# Substitutions in a nanobody against glycine cleavage system H protein

Target, glycine cleavage system H protein: MLKFTAEHEWLKFEGDIATVGITSHAAEQLGDLVFVELPEVGATFAKDGDAATVESVKAASDVYCPLDGEVVEINQAIVDDPSLVNSDPQGAGWFFKLKLSNAADAETLLDEAAYKELIA

Starting nanobody, numbered sequentially along the chain: EVQLVESGGGLVQPGGSLRLSCAASGFTFSDYHMSWVRQAPGKGLEWIGVIRKSGRAYYNPSLKSLVTISRDNSKNTLYLQMNSLRAEDTATYYCARIGRSPRGSFRIGEKIWGQGTTVTVSS

Backbone model:
């Protein structure tokens, strides 16, 4: 199940675990990324907590935690090679995996059709 | 008005050291992450690194051993210490304020740039 935020994050759910990243729209607006900072494994966030930061030469953005949860895995590959976020944002470019405090929270997010309308 | 003014550039011999400063005004400096970027003559922009509002710094891996970024929030000043300078480090050096995305907005934060200070590494 794939959901989106108005802040250009995508979430892929497998039970109570969500894989989180930024959309191709966000990656295009930022330009070629040169820096990614990820949270630590074990960190807990409330929704909208400052989870990660991305930077290109021309732009930067915070990546907020999209739902309440605990970080259970991070993608070190994008820290080592931020360009993966530009080339494969919903695949190899994933950021972290979040164990949801409440799996029903996924219902509050945008589906793909709603997200596509938001960015049109 | 947000202003960033770089200083400390000039002519330096290979192997030398130089500290650049970036004086910030018009915003609450301690609330923002800051970065350094450079542009060699005839080349594109090259990211040097970022310093978080917390003071933690991260660097371009190719430059990590040559540079140190620091900040003094009481003086609204960002610093770039450069050591063991080489001719290839000749560039205009810019400081930048990292933009923030407002909560509830899909806009990406853009950097605010200074005018730059020129460093020439030559014997």

All structures and binding effects described here are computational predictions, not laboratory measurements.

## Trial 1: Y58V

Y58V ranks worse than the starting design, which remains the baseline. In the binder's CDR2, Tyr58 lies against target Phe35 and hydrogen-bonds to target Glu37. Valine has neither the ring nor the hydroxyl, which may explain the result, although the variant yields no reliable model of the complex.

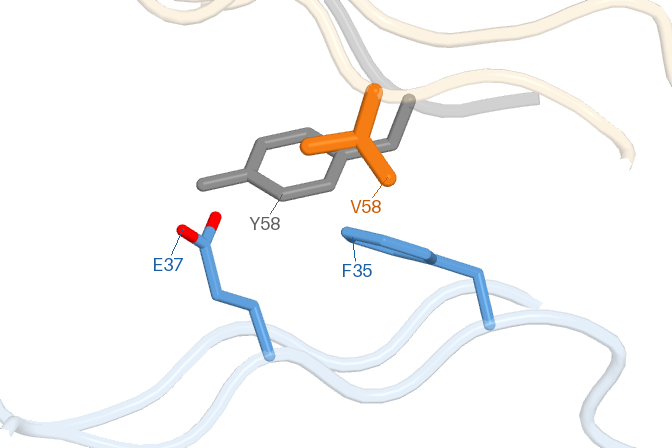
Y58V beside target Phe35 and Glu37, with the old side chain in gray, the new one in orange and target residues in blue. The close-ups each come from a single predicted structure, whose polar contacts are dashed; the discussion ignores those that don't recur across predictions.

## Trial 2: G109L

Predicted affinity increases with G109L, which enters the baseline. Glycine and leucine at this CDR3 position make the same main-chain hydrogen bond with target Ala60. Elsewhere, binder Ser101 and Arg107 gain hydrogen bonds to target Tyr64 and Ser61, respectively, while binder Arg103 loses its salt bridge to target Asp48. Leucine adds no contact of its own, so it may help by restricting a flexible backbone.

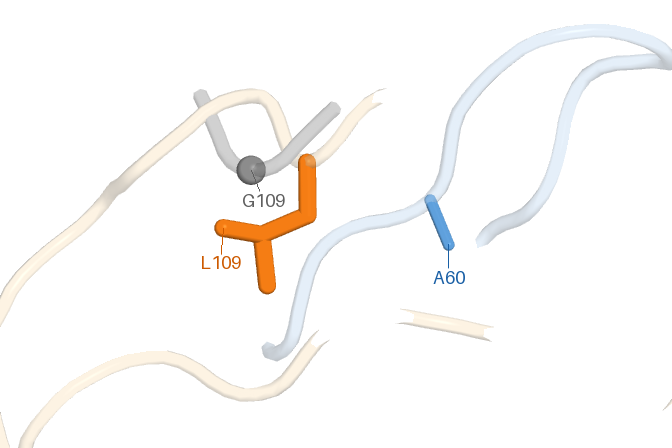
G109L beside target Ala60.

## Trial 3: R103E+G104D

R103E+G104D is strongly disfavored by the calculation and is discarded. In the baseline, binder Arg103 rests on target Asp48 and Tyr64, and binder Gly104 grazes these residues and target Glu7. The variant cannot be placed with confidence. Repulsion between the new carboxylates and this acidic patch is plausible, but neither substitution is isolated.

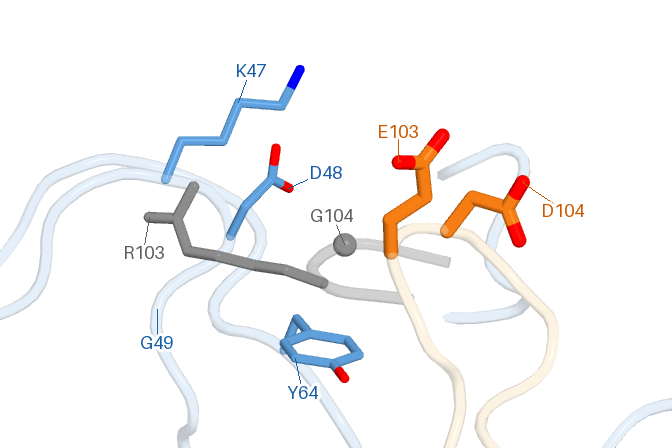
R103E+G104D laid onto the baseline pose, near target Lys47, Asp48, Gly49 and Tyr64.

## Trial 4: H33K

H33K leaves predicted affinity essentially unchanged and is not retained. His33, in the binder's CDR1, has no consistent target contact, whereas lysine forms a salt bridge with target Asp62. Binder Arg52 meanwhile loses its hydrogen bond and packing with target Thr53, so the gain and loss may cancel.

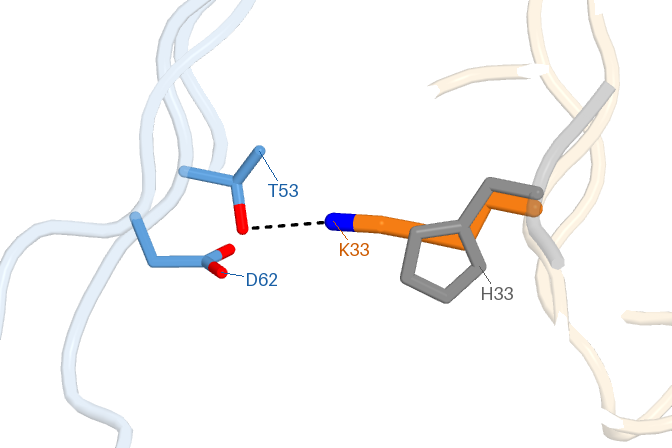
H33K with target Thr53 and Asp62.

## Trial 5: I108V

I108V outperforms the baseline in silico and is carried forward. Both side chains sit against Gln29 and Leu30 in a target helix, and binder framework residue Val37 gains contact with target Val57. Removing a methyl group from this CDR3 position may let the nanobody settle more closely while preserving the hydrophobic contact.

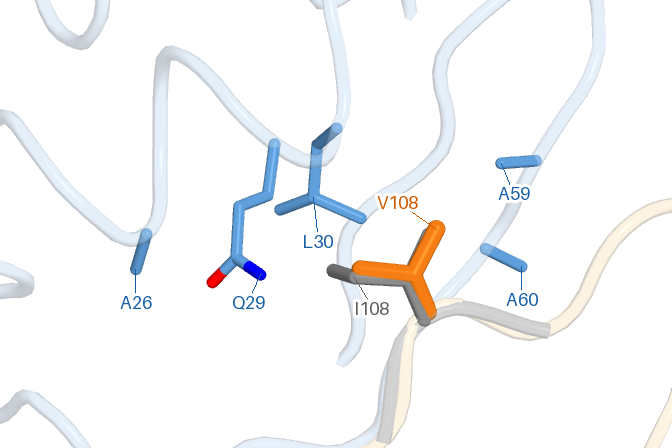
I108V among target Ala26, Gln29, Leu30, Ala59 and Ala60.

## Trial 6: S105G+K111F

With S105G+K111F, predicted affinity decreases sharply, and the baseline stands. Binder Lys111 forms a salt bridge with target Glu55 and hydrogen-bonds to the target backbone at Ser56, Val57 and Lys58. Phenylalanine lies along target Val57 through Ala60 but makes none of these bonds. Binder Gly105 gains a backbone hydrogen bond to target Tyr64, which serine only brushes. The lost polar network is a possible cause, as is added CDR3 flexibility from glycine.

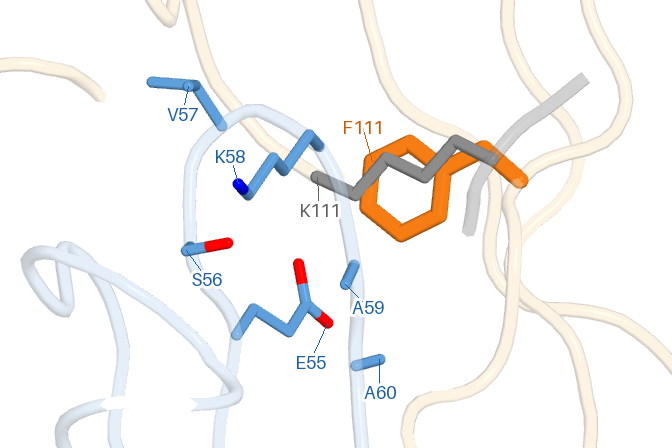
K111F along target Glu55 through Ala60.

## Trial 7: G104N

G104N ranks far worse and is dropped. Asparagine hydrogen-bonds to target Asp48, which glycine scarcely reaches. However, binder Val37 and Leu45 lose contact with target Val57 and Lys58, respectively, and binder Ser101 loses a hydrogen bond to target Asp62. Glycine may permit a CDR3 conformation that seats the rest of the interface, an advantage that a local bond does not replace.

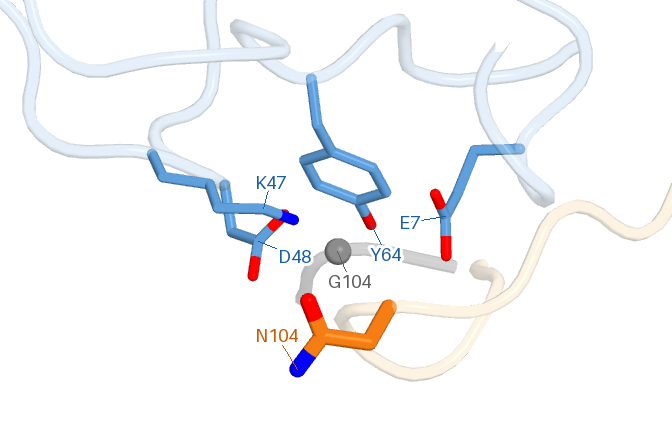
G104N near target Glu7, Lys47, Asp48 and Tyr64.

## Trial 8: I98V+G99P

The calculation favors I98V+G99P, and both substitutions join the baseline. At the start of the binder's CDR3, Ile98 makes only marginal contact and Gly99 none that persists, whereas Val98 packs against target Glu55 and Pro99 against target Ala60. Binder Arg52 gains a salt bridge to target Glu55 as binder Trp47 loses its hydrogen bond to that residue. Closer packing and a stiffer loop could both contribute, and neither substitution can be credited alone.

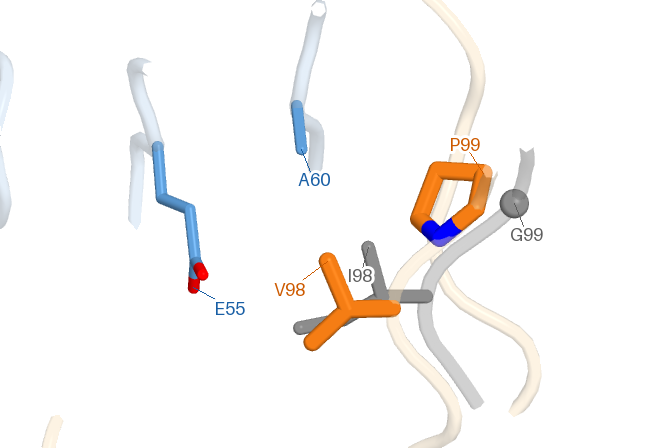
I98V+G99P with target Glu55 and Ala60.

## Trial 9: V108I

The reversion V108I underperforms in silico, so valine stays. Either residue contacts target Gln29 and Leu30, and the contacts do not explain the difference. The result agrees with trial 5, showing that the preference for valine persists with binder Val98 and Pro99 in place.

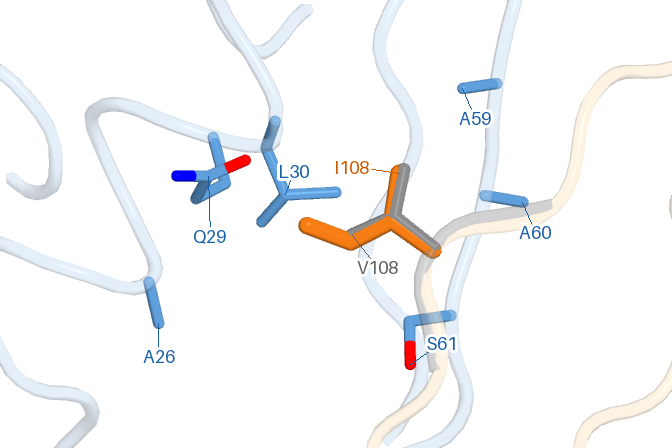
V108I near target Ala26, Gln29, Leu30 and Ala59 through Ser61.

## Trial 10: S101D

S101D causes a large decrease in predicted affinity and is rejected. Binder Ser101 ties CDR3 to a target strand through hydrogen bonds with Asp62 and Tyr64. Aspartate keeps only the backbone bond to Tyr64, and binder Arg103 no longer rests on that ring. A carboxylate cannot donate a hydrogen bond as the serine hydroxyl can, and it may be repelled by target Asp62.

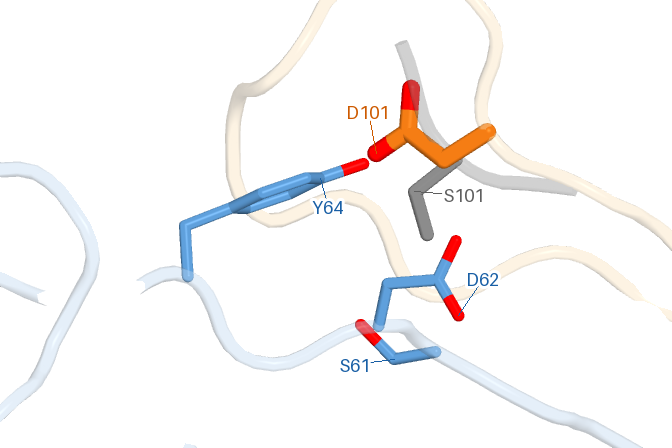
S101D beside target Ser61, Asp62 and Tyr64.

## Trial 11: S101Y

S101Y ranks far worse than the baseline, which keeps serine. Tyrosine leans on target Ser61 but forfeits the hydrogen bonds to target Asp62 and Tyr64. Binder Phe106 also loses its backbone bond to target Glu7 and its packing against target Val63. Since a charged and a bulky replacement both fare poorly, the site appears to suit a small, neutral hydrogen-bond donor.

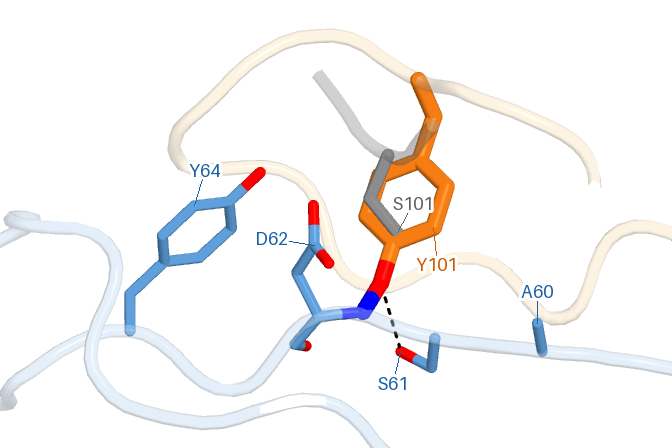
S101Y beside target Ala60, Ser61, Asp62 and Tyr64.

## Trial 12: Y58F+S105T

Y58F+S105T ranks about level with the baseline and is not adopted. Binder Phe58 still lies against target Phe35 but cannot hydrogen-bond to target Glu37. Binder Thr105, like serine, only skims the target. Read alongside Y58V, this suggests that the ring at position 58 matters more than the hydroxyl.

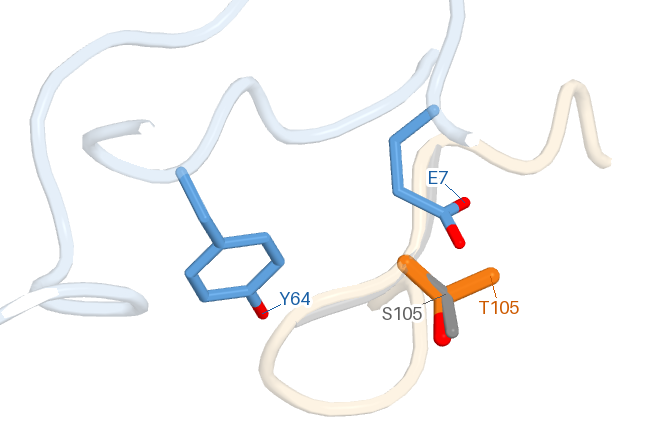
S105T near target Glu7 and Tyr64.

## Trial 13: R103N

R103N underperforms by a wide margin in silico and is set aside. Binder Arg103 lies against target Tyr64, which the shorter asparagine hardly reaches. The substitution also removes a positive charge near target Asp48, so both length and charge may be involved.

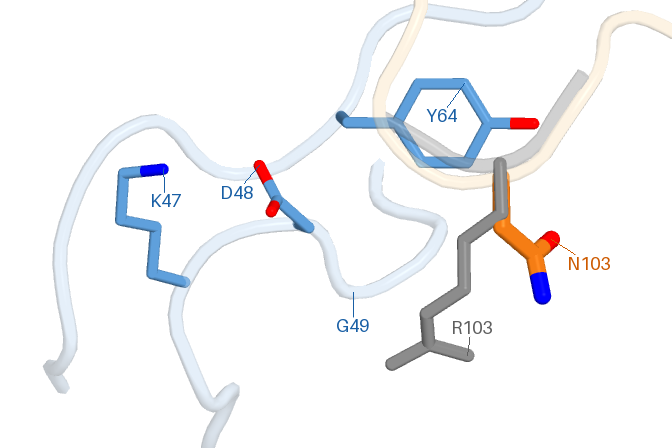
R103N near target Lys47, Asp48, Gly49 and Tyr64.

## Trial 14: R103K+R107Q

The calculation is essentially indifferent to R103K+R107Q, and the baseline is unchanged. Binder Lys103 preserves the contact with target Tyr64 and also meets target Asp48, consistent with a need for a long, cationic side chain. Binder Gln107 bonds to target Ser61 through its backbone just as arginine does, which may explain why that exchange is tolerated.

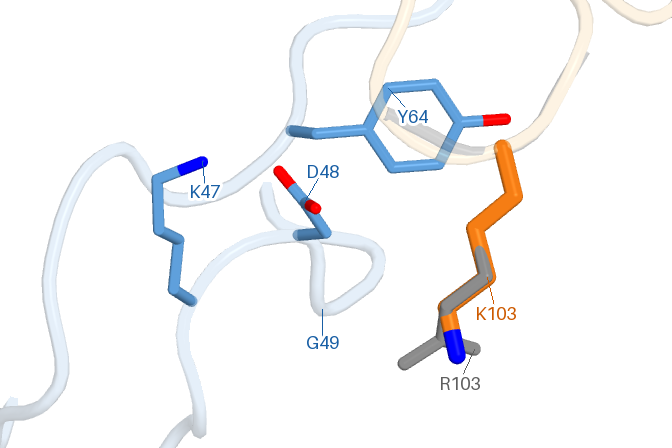
R103K near target Lys47, Asp48, Gly49 and Tyr64.

## Trial 15: V108I+L109G

Predicted affinity decreases with the double reversion V108I+L109G, so neither is kept. Binder position 108 still contacts target Gln29 and Leu30, and position 109 retains its main-chain bond with target Ala60, leaving the decline unexplained by contacts. Because V108I alone also ranks worse, the share due to glycine is unresolved.

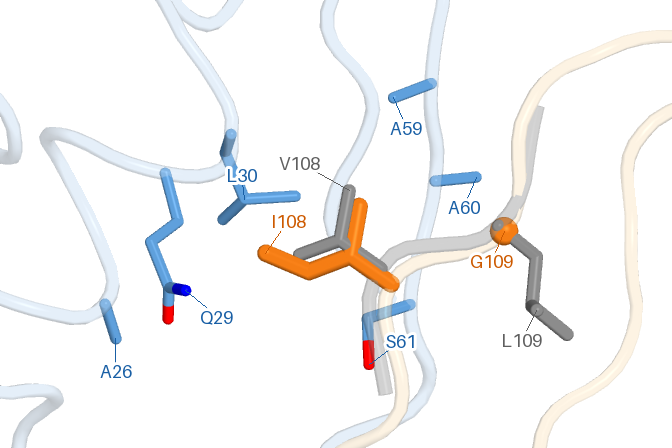
V108I+L109G with target Ala26, Gln29, Leu30 and Ala59 through Ser61.

## Trial 16: K111L

K111L performs on a par with the baseline in silico, and lysine is retained. Leucine gives up the salt bridge to target Glu55 and the hydrogen bonds to target Ser56 and Val57. It keeps the main-chain bond with target Lys58 and the packing against Lys58 and Ala59. The charge therefore seems dispensable in this baseline, which weakens the case that its loss alone explains trial 6.

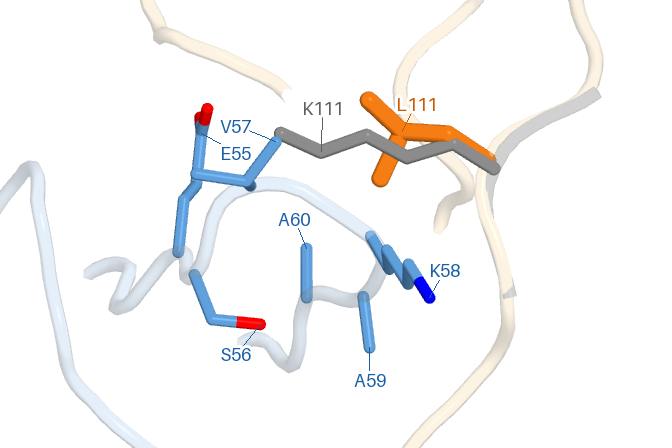
K111L along target Glu55 through Ala60.

## Trial 17: G104A+K111N

G104A+K111N is heavily disfavored by the calculation and is not carried forward. Binder Ala104 presses against target Asp48, which glycine only grazes. Binder Asn111 hydrogen-bonds to the target backbone at Val57 and Lys58 but lacks lysine's salt bridge and its packing against target Glu55, Val57 and Ala59. Losing Gly104 could suffice, as it does in trial 7, although reduced aliphatic contact at position 111 may contribute.

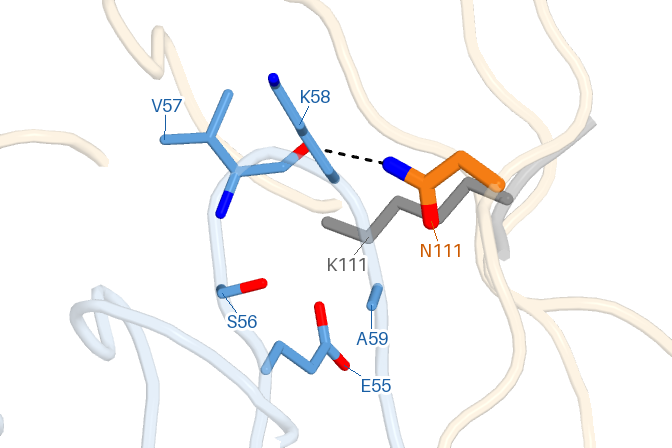
K111N along target Glu55 through Ala59.

## Trial 18: R52T+S105G

R52T+S105G ranks far worse, leaving the baseline in place. In CDR2, binder Arg52 forms salt bridges with target Glu37 and Glu55, hydrogen-bonds to target Thr53 and lies against target Phe35. Threonine keeps only a faint contact with Glu37, while binder position 105 remains peripheral. Losing the arginine network is the likelier cause, but S105G appears only in strongly disfavored pairs and cannot be excluded.

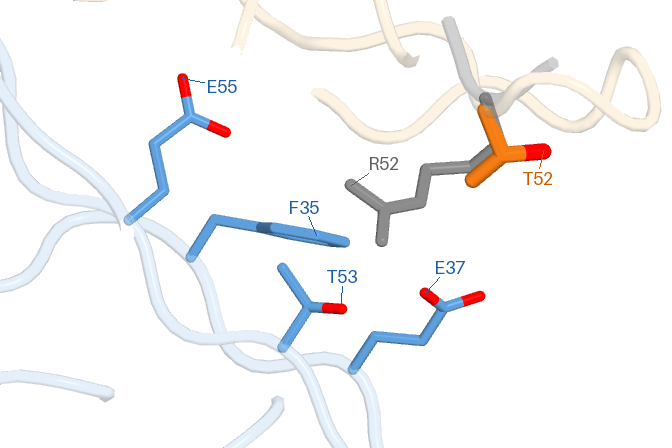
R52T with target Phe35, Glu37, Thr53 and Glu55.

## Final design: I98V+G99P+I108V+G109L

The best design carries I98V+G99P+I108V+G109L. It ranks far better than the starting nanobody, and its interface is predicted with confidence.

Final sequence: EVQLVESGGGLVQPGGSLRLSCAASGFTFSDYHMSWVRQAPGKGLEWIGVIRKSGRAYYNPSLKSLVTISRDNSKNTLYLQMNSLRAEDTATYYCARVPRSPRGSFRVLEKIWGQGTTVTVSS

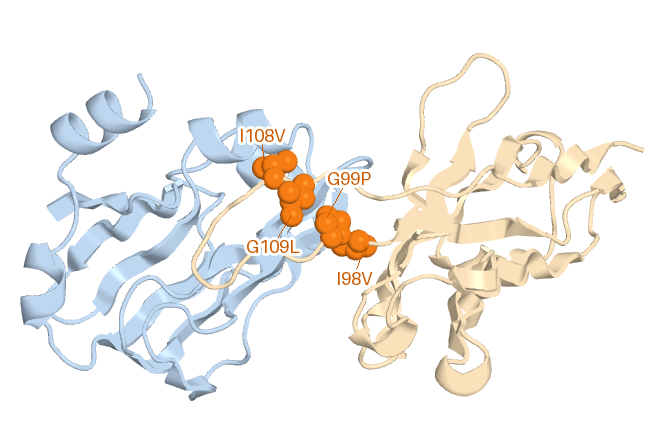
The whole final complex, with the target in pale blue, the binder in pale orange and side chains that differ from the start as orange spheres.

## What the predictions favor

The predictions favor a CDR3 that hydrogen-bonds, largely through its backbone, to the target from Lys58 to Tyr64. The predicted gains come from nonpolar residues that probably refine the loop's shape: Val98 with Pro99, valine over isoleucine at 108, and leucine over glycine at 109.

Near the target's acidic residues, the calculation prefers long, cationic binder side chains: Arg52 between target Glu37 and Glu55, and arginine or lysine at 103 against target Tyr64. It also favors an aromatic ring at binder position 58 against target Phe35, serine at 101 and glycine at 104. Position 111 accepts lysine or leucine, both of which offer aliphatic packing.

Other modelled contacts are untested by substitution. Binder Phe106 nestles among target Glu7, His8, Ala26, Leu30, Ser61 and Val63. Binder Trp47 and Val50 cover target Phe35, and binder Val37, Leu45 and Trp113 surround target Val57.

The predictions argue against an acidic pair at binder positions 103 and 104, short side chains at 58, 103 and probably 52, aspartate or tyrosine at 101, and replacement of Gly104. Gly105, Phe111 and Asn111 are suspect, though each is seen only in combination. An added salt bridge or hydrogen bond need not raise predicted affinity when contacts elsewhere are lost.